The target is a UPF0033 domain-containing protein from Swaminathania salitolerans.

Target sequence: MHTVDITQQTCPMTTVYVRLALDRTPVAQTLEIVLKGKEPHDNVIRLLKTLQQEIVQEAVLDEQELLYRIIVNKS

Starting antibody Fv, numbered sequentially along each chain: VH: DVQLVESGGGLVQPGGSRKLSCAASGFTFGKDEMHWVRQAPEMGLEWVAYINDDGSIPYYGDTVKGRFTISRDNPKNTLFLQMTSLRSEDTAMYYCARPYYDGGRDTGALGYWGQGTSVTVSS VL: NIMLTQSPSSLAVSAGERVTMSCKSTQSLLIKVLGKNALAWYQQKPGQSPKLLIYWASTRASGVPDRFTGSGSGTDFTLTINSVQPEDLAVYYCHQSFIKQTFGGGTKLEIK

The two are predicted to dock like this:
Amino acid sequence: MHTVDITQQTCPMTTVYVRLALDRTPVAQTLEIVLKGKEPHDNVIRLLKTLQQEIVQEAVLDEQELLYRIIVNKS
Amino acid sequence: DVQLVESGGGLVQPGGSRKLSCAASGFTFGKDEMHWVRQAPEMGLEWVAYINDDGSIPYYGDTVKGRFTISRDNPKNTLFLQMTSLRSEDTAMYYCARPYYDGGRDTGALGYWGQGTSVTVSS
Amino acid sequence: NIMLTQSPSSLAVSAGERVTMSCKSTQSLLIKVLGKNALAWYQQKPGQSPKLLIYWASTRASGVPDRFTGSGSGTDFTLTINSVQPEDLAVYYCHQSFIKQTFGGGTKLEIK
């Protein structure tokens, strides 16, 4: 499973890096996305839905640090 | 104290539909992710579905994807599982479950379980 | 899907004995950003709902007796009961939440 860690990125670069990682991910393989912040989280979720990607996991790893983990099955 | 009470089980014919409910109390329901887990008679546990706090992100086990829909009504503190195209393999005790948190972190574990509601799919 | 294989499928021991049971995953369960394994253990007594014992492979949930110890990392995990009591009669399940959720097939513990 390939991981894209965007915890050190700010908008709009968060969605840019996710798009690049998705493009590099073969169909039917999983991509792990690790990010910080409510706004980046919501933007990435919106991007994934717009691109019709299957979200197979979403987790709030830490509420205080706003750390999120999203797993996508590449469509 | 956390309470989860499932209802809506019963006997249903193959190909039929049924909607399960889980009434929640003793915690702030709208802030927690929720799960359904099932257990066939004399069998192990099988995870069925997840839904996030506001209901916008569901995901499913492979055996039920496309047939079952998880949803929630946060003002009413209620979780739902809409089941369609039921098969004999769906015969099980159905539990709703709430995550275990450690210092604001979702551990991925299921800390609180209801007593279950039984669904039997038989002709 | 990540598969979890539990062994043995059942065992019987005398009260006071040490019991060890295994859970093996087809993939690593380590969430690197947390340094935690997405692996939990549950106890299900006859006629009851499952009860959480261990999360993050080795952390006891609140109220769980000290005789229950979880260990392991990556793909290999162990639950140990360090002096089995008669009330420990149950089926024990491991559970992963690394990608979706899956449970092991269970280990049934009987007390002679």

Nothing here is measured in a lab: the structures are computed, and every effect is judged from prediction alone.

With the starting design as the baseline, the first mutant has glycine in place of heavy Glu33 and proline in place of light Phe98. Glu33, in CDR-H1, sits near the like-charged target Glu58. Phe98, in CDR-L3, rests against target Met1 and Arg69, and its backbone hydrogen-bonds to that arginine. The predicted effect is strongly negative, and both changes are dropped. No reliable binding pose emerges. Proline may distort the backbone that meets Arg69, though glycine could also loosen its own loop.

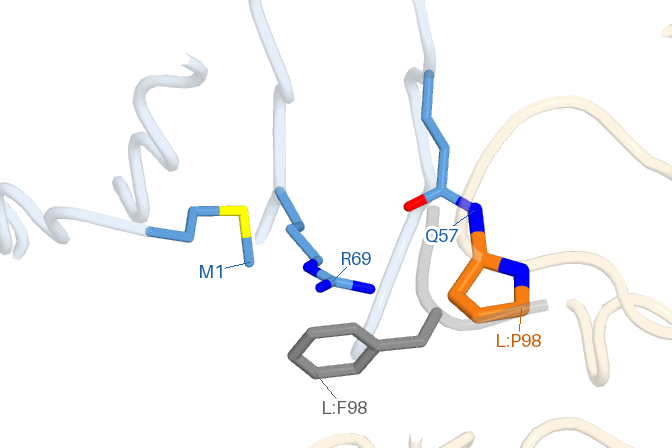
Proline in place of light Phe98 near target Met1, Gln57 and Arg69, with the old side chain gray, the new one orange and target residues blue. Throughout, dashed lines are the polar contacts of just the one model drawn; the description keeps to bonds found in a majority of the models.

Next, arginine goes in place of both heavy Asp106 and light Ser97. Asp106, in CDR-H3, makes a backbone-to-backbone hydrogen bond with target Val60, while the backbone of Ser97 bonds to target Gln57 on the same strand. The predicted effect is neutral, so the baseline stays. Light Arg97 keeps its bond, and heavy Arg106 leans on Val60 and forms a salt bridge with target Glu63. That gain may be offset by lost backbone bonds, at heavy position 106 and between heavy Gly104 and Glu63.

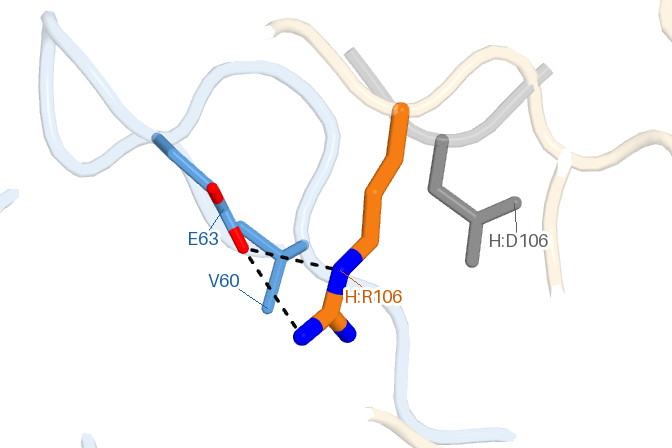
Arginine in place of heavy Asp106, with target Val60 and Glu63.

Serine in place of heavy Ile57 comes with methionine in place of heavy Asp106, the backbone partner of target Val60. Ile57, in CDR-H2, lies against target Ile45, on a helix, and Glu58. The prediction hardly moves, and neither change is kept. Ser57 hydrogen-bonds to Glu58, while Met106 packs and pairs backbones with target Leu61. Heavy Tyr50 loses its bond to the Glu58 side chain as heavy Tyr59 gains one, suggesting an even trade.

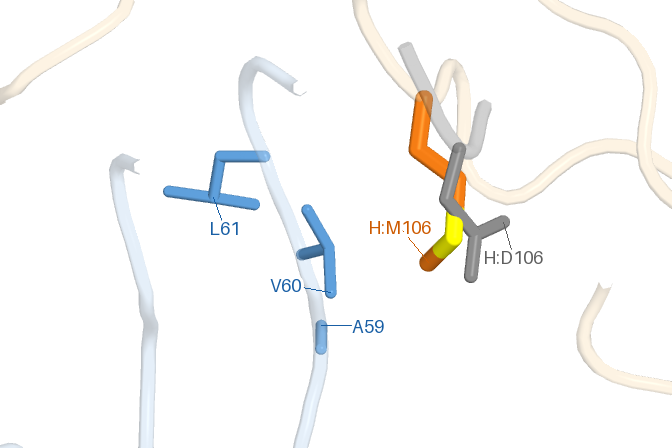
Methionine in place of heavy Asp106, beside target Ala59, Val60 and Leu61.

On the light chain, a mutant carries tryptophan in place of Ile31, in CDR-L1, and threonine in place of Phe98. Both old side chains press against target Arg69. The predicted effect is sharply negative, and the baseline stands. The complex cannot be placed with confidence. Reshaping both sides of this contact at once may be too disruptive, but the two changes cannot be separated.

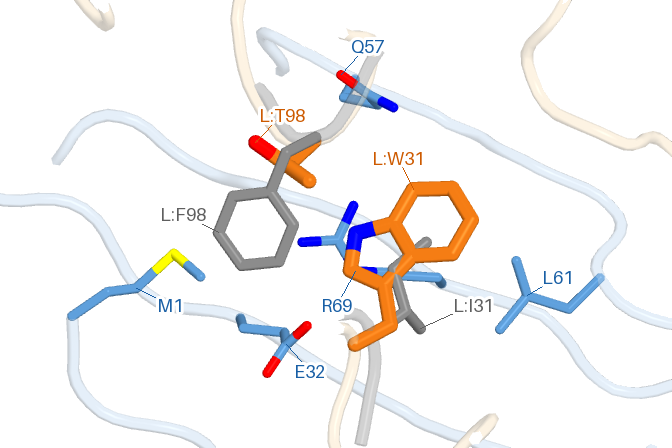
Light-chain threonine in place of Phe98 and tryptophan in place of Ile31, laid onto the baseline pose near target Met1, Glu32, Gln57, Leu61 and Arg69.

Threonine in place of heavy Ser56 is paired with leucine in place of light Ile31. The serine's backbone bonds to Lys49 on the target helix, and the isoleucine touches target Arg69. A large negative effect is predicted, and the pair is discarded. Again there is no dependable pose to inspect. Leucine is the same size as isoleucine but branches farther out, so shape may matter at light position 31, unless the threonine is responsible.

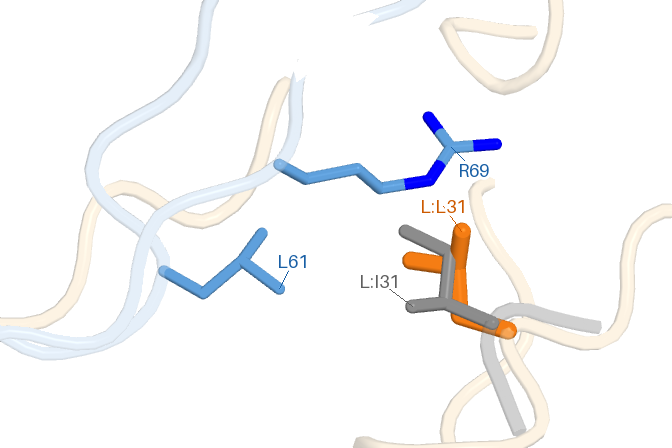
Leucine in place of light Ile31, laid onto the baseline pose beside target Leu61 and Arg69.

Within CDR-L3, serine goes in place of light Phe98 and histidine in place of light Lys100. Phe98 covers target Met1 and Arg69, while Lys100 lies on target Val56 and bonds to Gln57 through its backbone. The predicted effect is negligible, leaving the baseline as it is. Ser98 gives up the ring's packing but keeps the backbone bond to Arg69, and His100 reproduces the lysine's contacts. This stretch seems to rely more on its backbone than on these side chains.

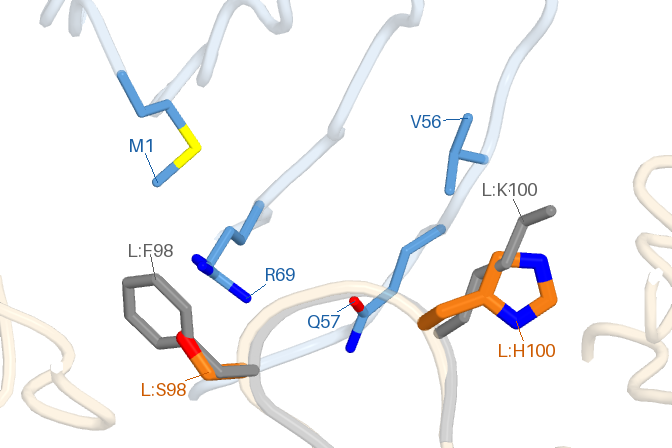
Light-chain serine in place of Phe98 and histidine in place of Lys100, with target Met1, Val56, Gln57 and Arg69.

Another mutant has valine in place of both heavy Pro58, which only grazes target Ile55, and light Ile99, which sits against target Met1 and Ile71. Here the predicted effect is negative, and the changes are set aside. Both valines touch the same partners as before, so the contacts do not explain it. Losing proline's rigidity or a little hydrophobic bulk could each contribute.

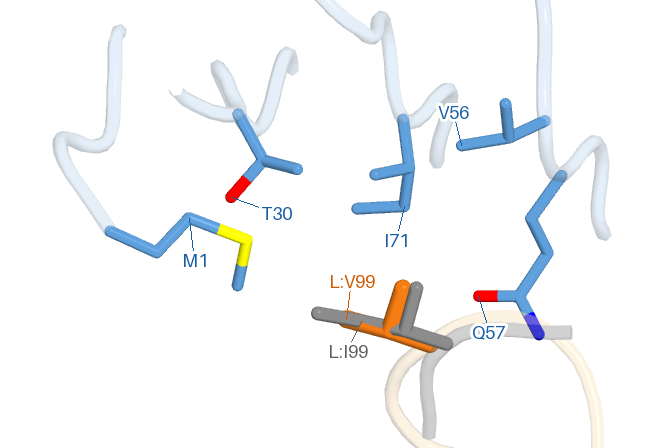
Valine in place of light Ile99, among target Met1, Thr30, Val56, Gln57 and Ile71.

Aspartate in place of heavy Gly104 accompanies tryptophan in place of light Ile31. Gly104 pairs backbones with Glu63 in a target loop, and Ile31 meets target Arg69. The predicted effect is heavily negative, so neither is retained. Asp104 keeps the backbone bond and gains a hydrogen bond to target Gln64, but brings a negative charge next to Glu63. Trp31 spreads over target Leu61 and Arg69, and heavy Asp106 loses its bond to target Val60. Repulsion and crowding plausibly outweigh the added contacts.

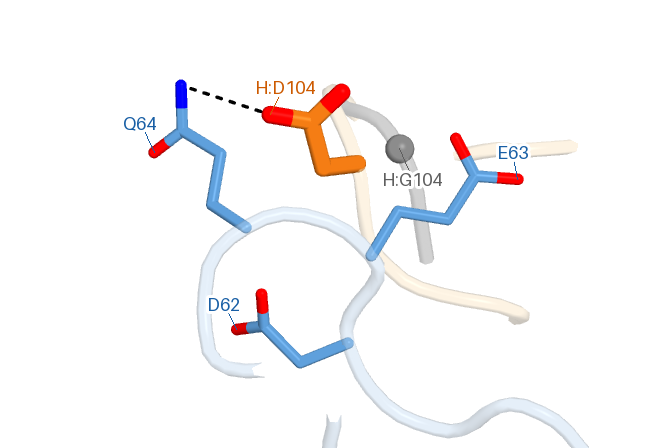
Aspartate in place of heavy Gly104, beside target Asp62, Glu63 and Gln64.

The light chain now takes methionine in place of Ile31, the neighbor of target Arg69, and tryptophan in place of Lys100, which contacts target Val56 and Gln57. This mutant's predicted effect is strongly negative, and the baseline holds. Its pose is too uncertain to read. Tryptophan may be too bulky, but every mutant so far that replaces light Ile31 fares poorly, which also casts suspicion on the methionine.

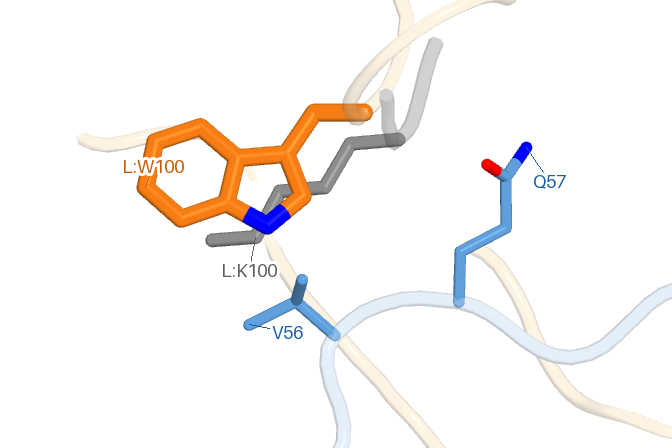
Tryptophan in place of light Lys100, with target Val56 and Gln57.

Isoleucine in place of heavy Arg105 is combined with valine in place of light Phe98. Arg105 lies along target Leu61 and Asp62, and Phe98 against target Met1 and Arg69. The effect is predicted to be negative, and the mutant is dropped. Ile105 touches only Asp62, and Val98 keeps only its backbone bond. Since serine at light position 98 sheds the same packing without apparent cost, the likelier causes are valine's branching or the loss of a positive charge near an acidic patch.

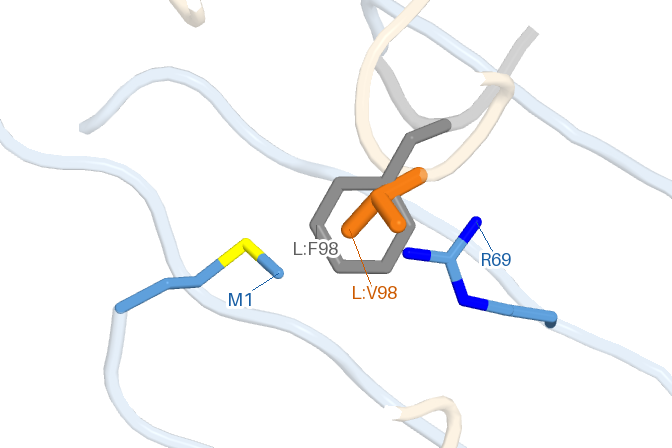
Valine in place of light Phe98, near target Met1 and Arg69.

On the heavy chain, valine goes in place of Ile57, which touches target Ile45 and Glu58, and asparagine in place of Asp106, which bonds to the backbone of target Val60. The predicted effect is positive, and this mutant becomes the baseline. Val57 keeps both contacts and adds target Ile55. Asn106 pairs backbones with target Leu61, and heavy Tyr101 now reaches target Glu63. A closer hydrophobic fit may help. So may removing a negative charge, although the arginine and methionine mutants do that too without a net gain.

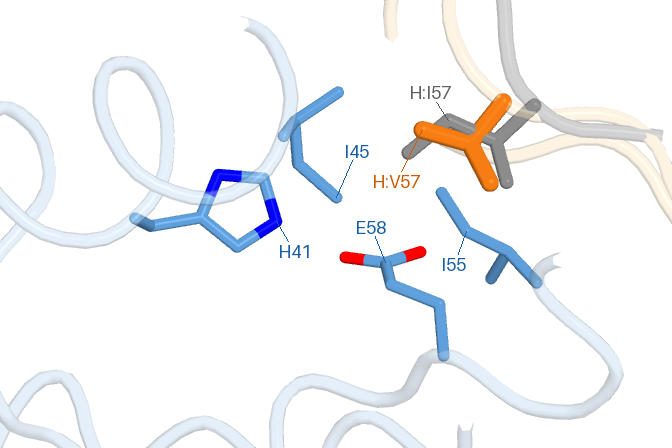
Valine in place of heavy Ile57, among target His41, Ile45, Ile55 and Glu58.

In CDR-H3, valine in place of heavy Asp102 joins leucine in place of heavy Arg105. Asp102 has no lasting contact with the target, while Arg105 rests on target Asp62. The predicted effect is markedly negative, and the baseline is unchanged. No trustworthy pose is found. Both mutants with a hydrophobic residue at heavy position 105 lose ground, consistent with arginine suiting this acidic region, though Asp102 could also support the loop's shape.

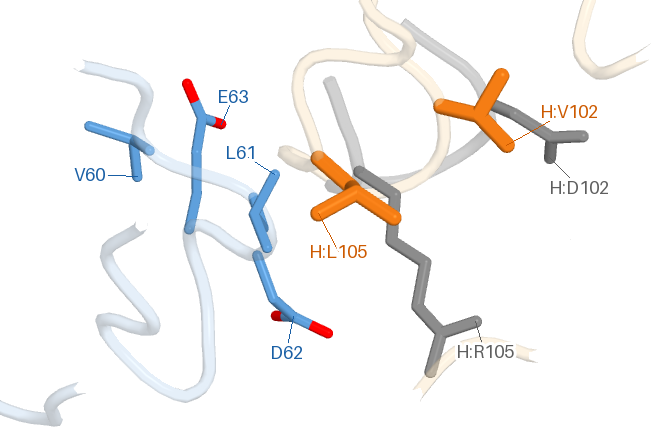
Heavy-chain leucine in place of Arg105 and valine in place of Asp102, laid onto the baseline pose by target Val60, Leu61, Asp62 and Glu63.

Phenylalanine in place of heavy Tyr101 comes with isoleucine in place of light Val33. Tyr101 touches target Glu63, and Val33, in CDR-L1, meets target Val34 and Leu67. A positive effect is predicted, and both changes enter the baseline. Phe101 adds contact with target Val60, heavy Asn106 gains a hydrogen bond to that valine's backbone, and Ile33 keeps the old partners. Slightly more hydrophobic side chains probably suit these nonpolar spots, though neither change is tested alone.

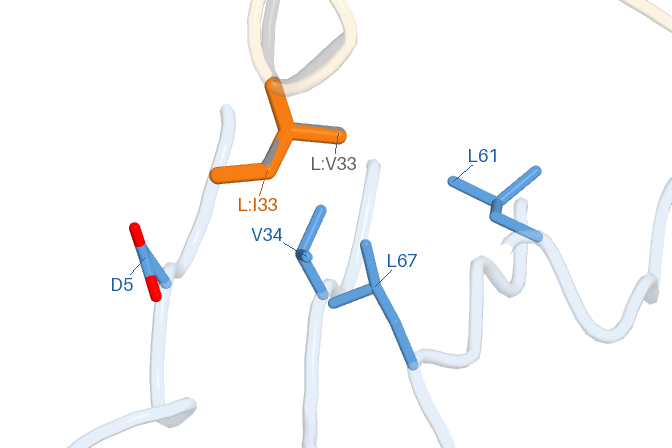
Isoleucine in place of light Val33, with target Asp5, Val34, Leu61 and Leu67.

Valine then goes in place of both light Ile31, which lies against target Arg69, and light Ser97, whose backbone bonds to target Gln57. The predicted effect comes out negative, so the baseline remains. Both contacts survive, but heavy Tyr59 loses a hydrogen bond to Gln57. The cause is unclear. Given the other mutants at light position 31, even a slightly shorter side chain may fit less well there.

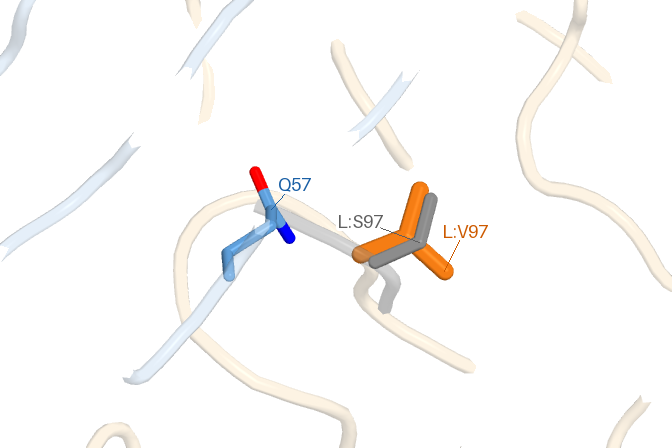
Valine in place of light Ser97, next to target Gln57.

Histidine in place of light Phe98 is tried with isoleucine in place of light Lys100. Phe98 contacts target Met1 and Arg69, and Lys100 packs and pairs backbones with target Val56 while also bonding to Gln57. The predicted effect is about nil, and neither is adopted. His98 trades packing for a side-chain hydrogen bond to Arg69, and Ile100 loses Val56. The backbone bonds to Arg69 and Gln57 persist, which may explain the tolerance.

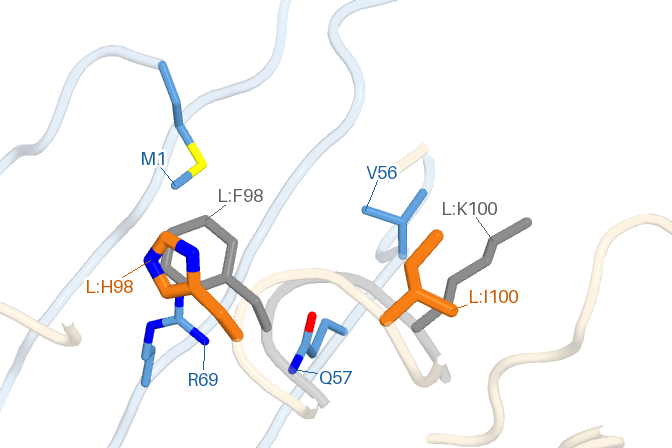
Light-chain histidine in place of Phe98 and isoleucine in place of Lys100, with target Met1, Val56, Gln57 and Arg69.

A heavy-chain mutant has lysine in place of Asp32, in CDR-H1, and leucine in place of Gly108, in CDR-H3. Asp32 sits close to the like-charged target Glu63, and Gly108 makes no consistent target contact. The predicted effect is positive, making this the baseline. Lys32 forms a salt bridge with Glu63, and Leu108 settles against target Leu61. Turning repulsion into attraction and adding hydrophobic contact are both plausible gains, even though heavy Arg105 slips off target Asp62.

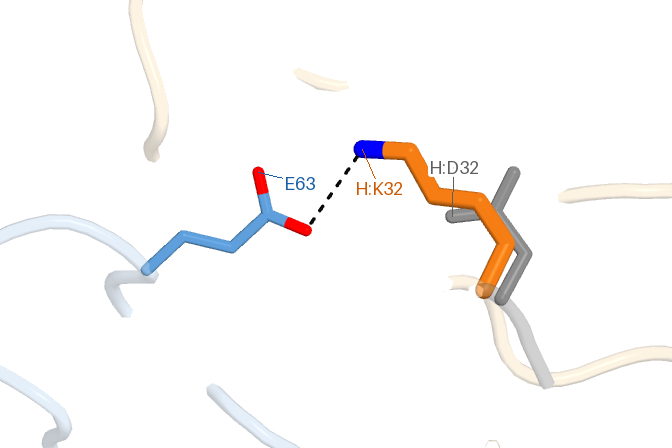
Lysine in place of heavy Asp32, with target Glu63.

Glutamine in place of heavy Lys31 is paired with aspartate in place of heavy Glu33. Lys31 only brushes target Glu63, as Glu33 does target Ala59 and Val60. The prediction is essentially level, and the baseline stays. Gln31 remains marginal, while Asp33 lies near the like-charged target Glu58. Both positions probably engage too lightly for these changes to matter.

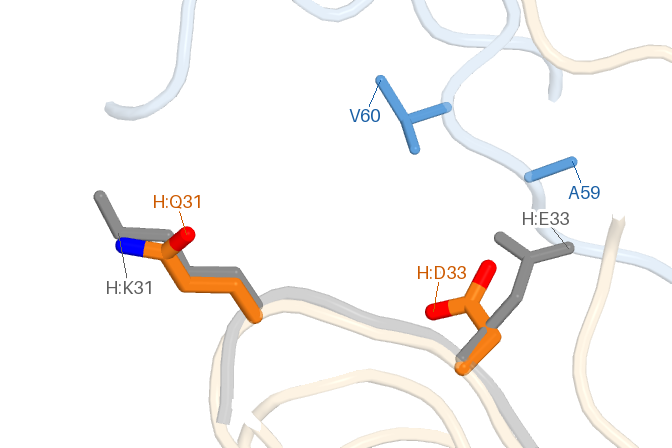
Heavy-chain aspartate in place of Glu33 and glutamine in place of Lys31, near target Ala59 and Val60.

Leucine goes in place of heavy Phe101, which lies on target Val60 and Glu63, and serine in place of light Lys100, which contacts target Val56 and Gln57. The predicted effect is neutral, and the changes are not kept. Leu101 just skims Glu63, and Ser100 retains only the backbone bond to Gln57. Heavy Glu33 gains a hydrogen bond to the Val60 backbone, which may compensate, or the lost packing may simply count for little.

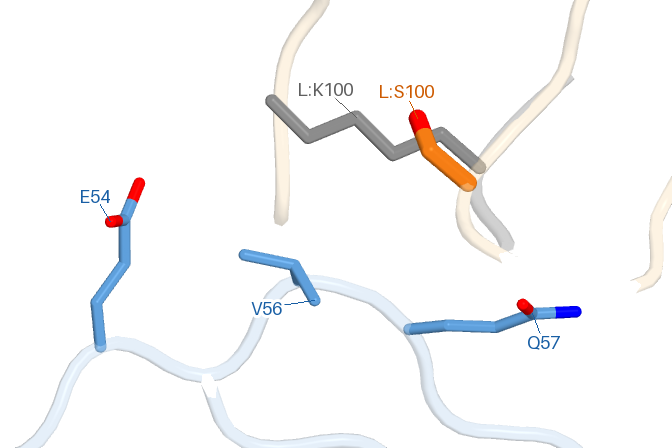
Serine in place of light Lys100, beside target Glu54, Val56 and Gln57.

The best design overall carries heavy Lys32, Val57, Phe101, Asn106 and Leu108, plus light Ile33. Against the start, the combined predicted effect is strongly positive, and the interface is modelled with confidence.

Final design: VH: DVQLVESGGGLVQPGGSRKLSCAASGFTFGKKEMHWVRQAPEMGLEWVAYINDDGSVPYYGDTVKGRFTISRDNPKNTLFLQMTSLRSEDTAMYYCARPYFDGGRNTLALGYWGQGTSVTVSS VL: NIMLTQSPSSLAVSAGERVTMSCKSTQSLLIKILGKNALAWYQQKPGQSPKLLIYWASTRASGVPDRFTGSGSGTDFTLTINSVQPEDLAVYYCHQSFIKQTFGGGTKLEIK

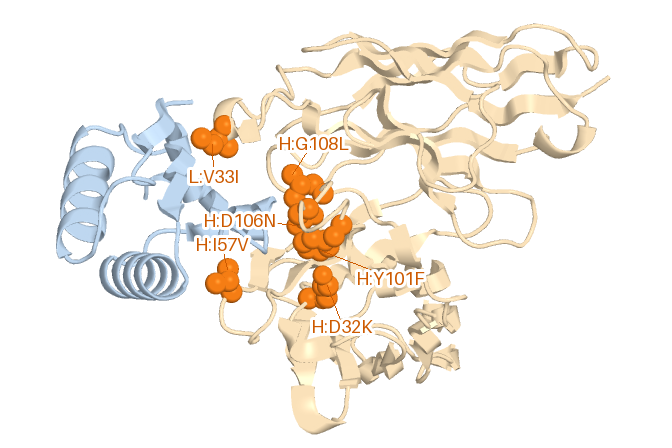
The whole final complex, with the target pale blue, the binder pale orange and side chains that differ from the start as orange spheres.

The predictions favor a binder that follows the target strand from Glu54 to Asp62 and on into the Glu63 loop, anchored by backbone hydrogen bonds. Light positions 97 and 100 bond to target Gln57, light 98 to Arg69, heavy Gly104 to Glu63, and a neutral heavy Asn106 to Val60 and Leu61. Heavy Tyr50 and Tyr59, never varied, hold target Glu58 and the Val56 and Gln57 pair, respectively.

Around these anchors, the predictions favor fitted hydrophobic side chains: heavy Val57 at target Ile45 and Ile55, heavy Leu108 and light Leu34 at Leu61, light Ile33 at Val34, light Ile99 at Ile71, and light Ile31 at Arg69. Near target Asp62 and Glu63 they favor positive charge, as in heavy Lys32 and Arg105. Heavy position 101 accepts phenylalanine or leucine, and light positions 98 and 100 accept several side chains.

They weigh against replacing light Ile31, adding an acid at heavy position 104, making heavy position 105 hydrophobic, and putting proline or a beta-branched residue at light position 98. Because every mutant carries paired changes, each of these preferences is an inference.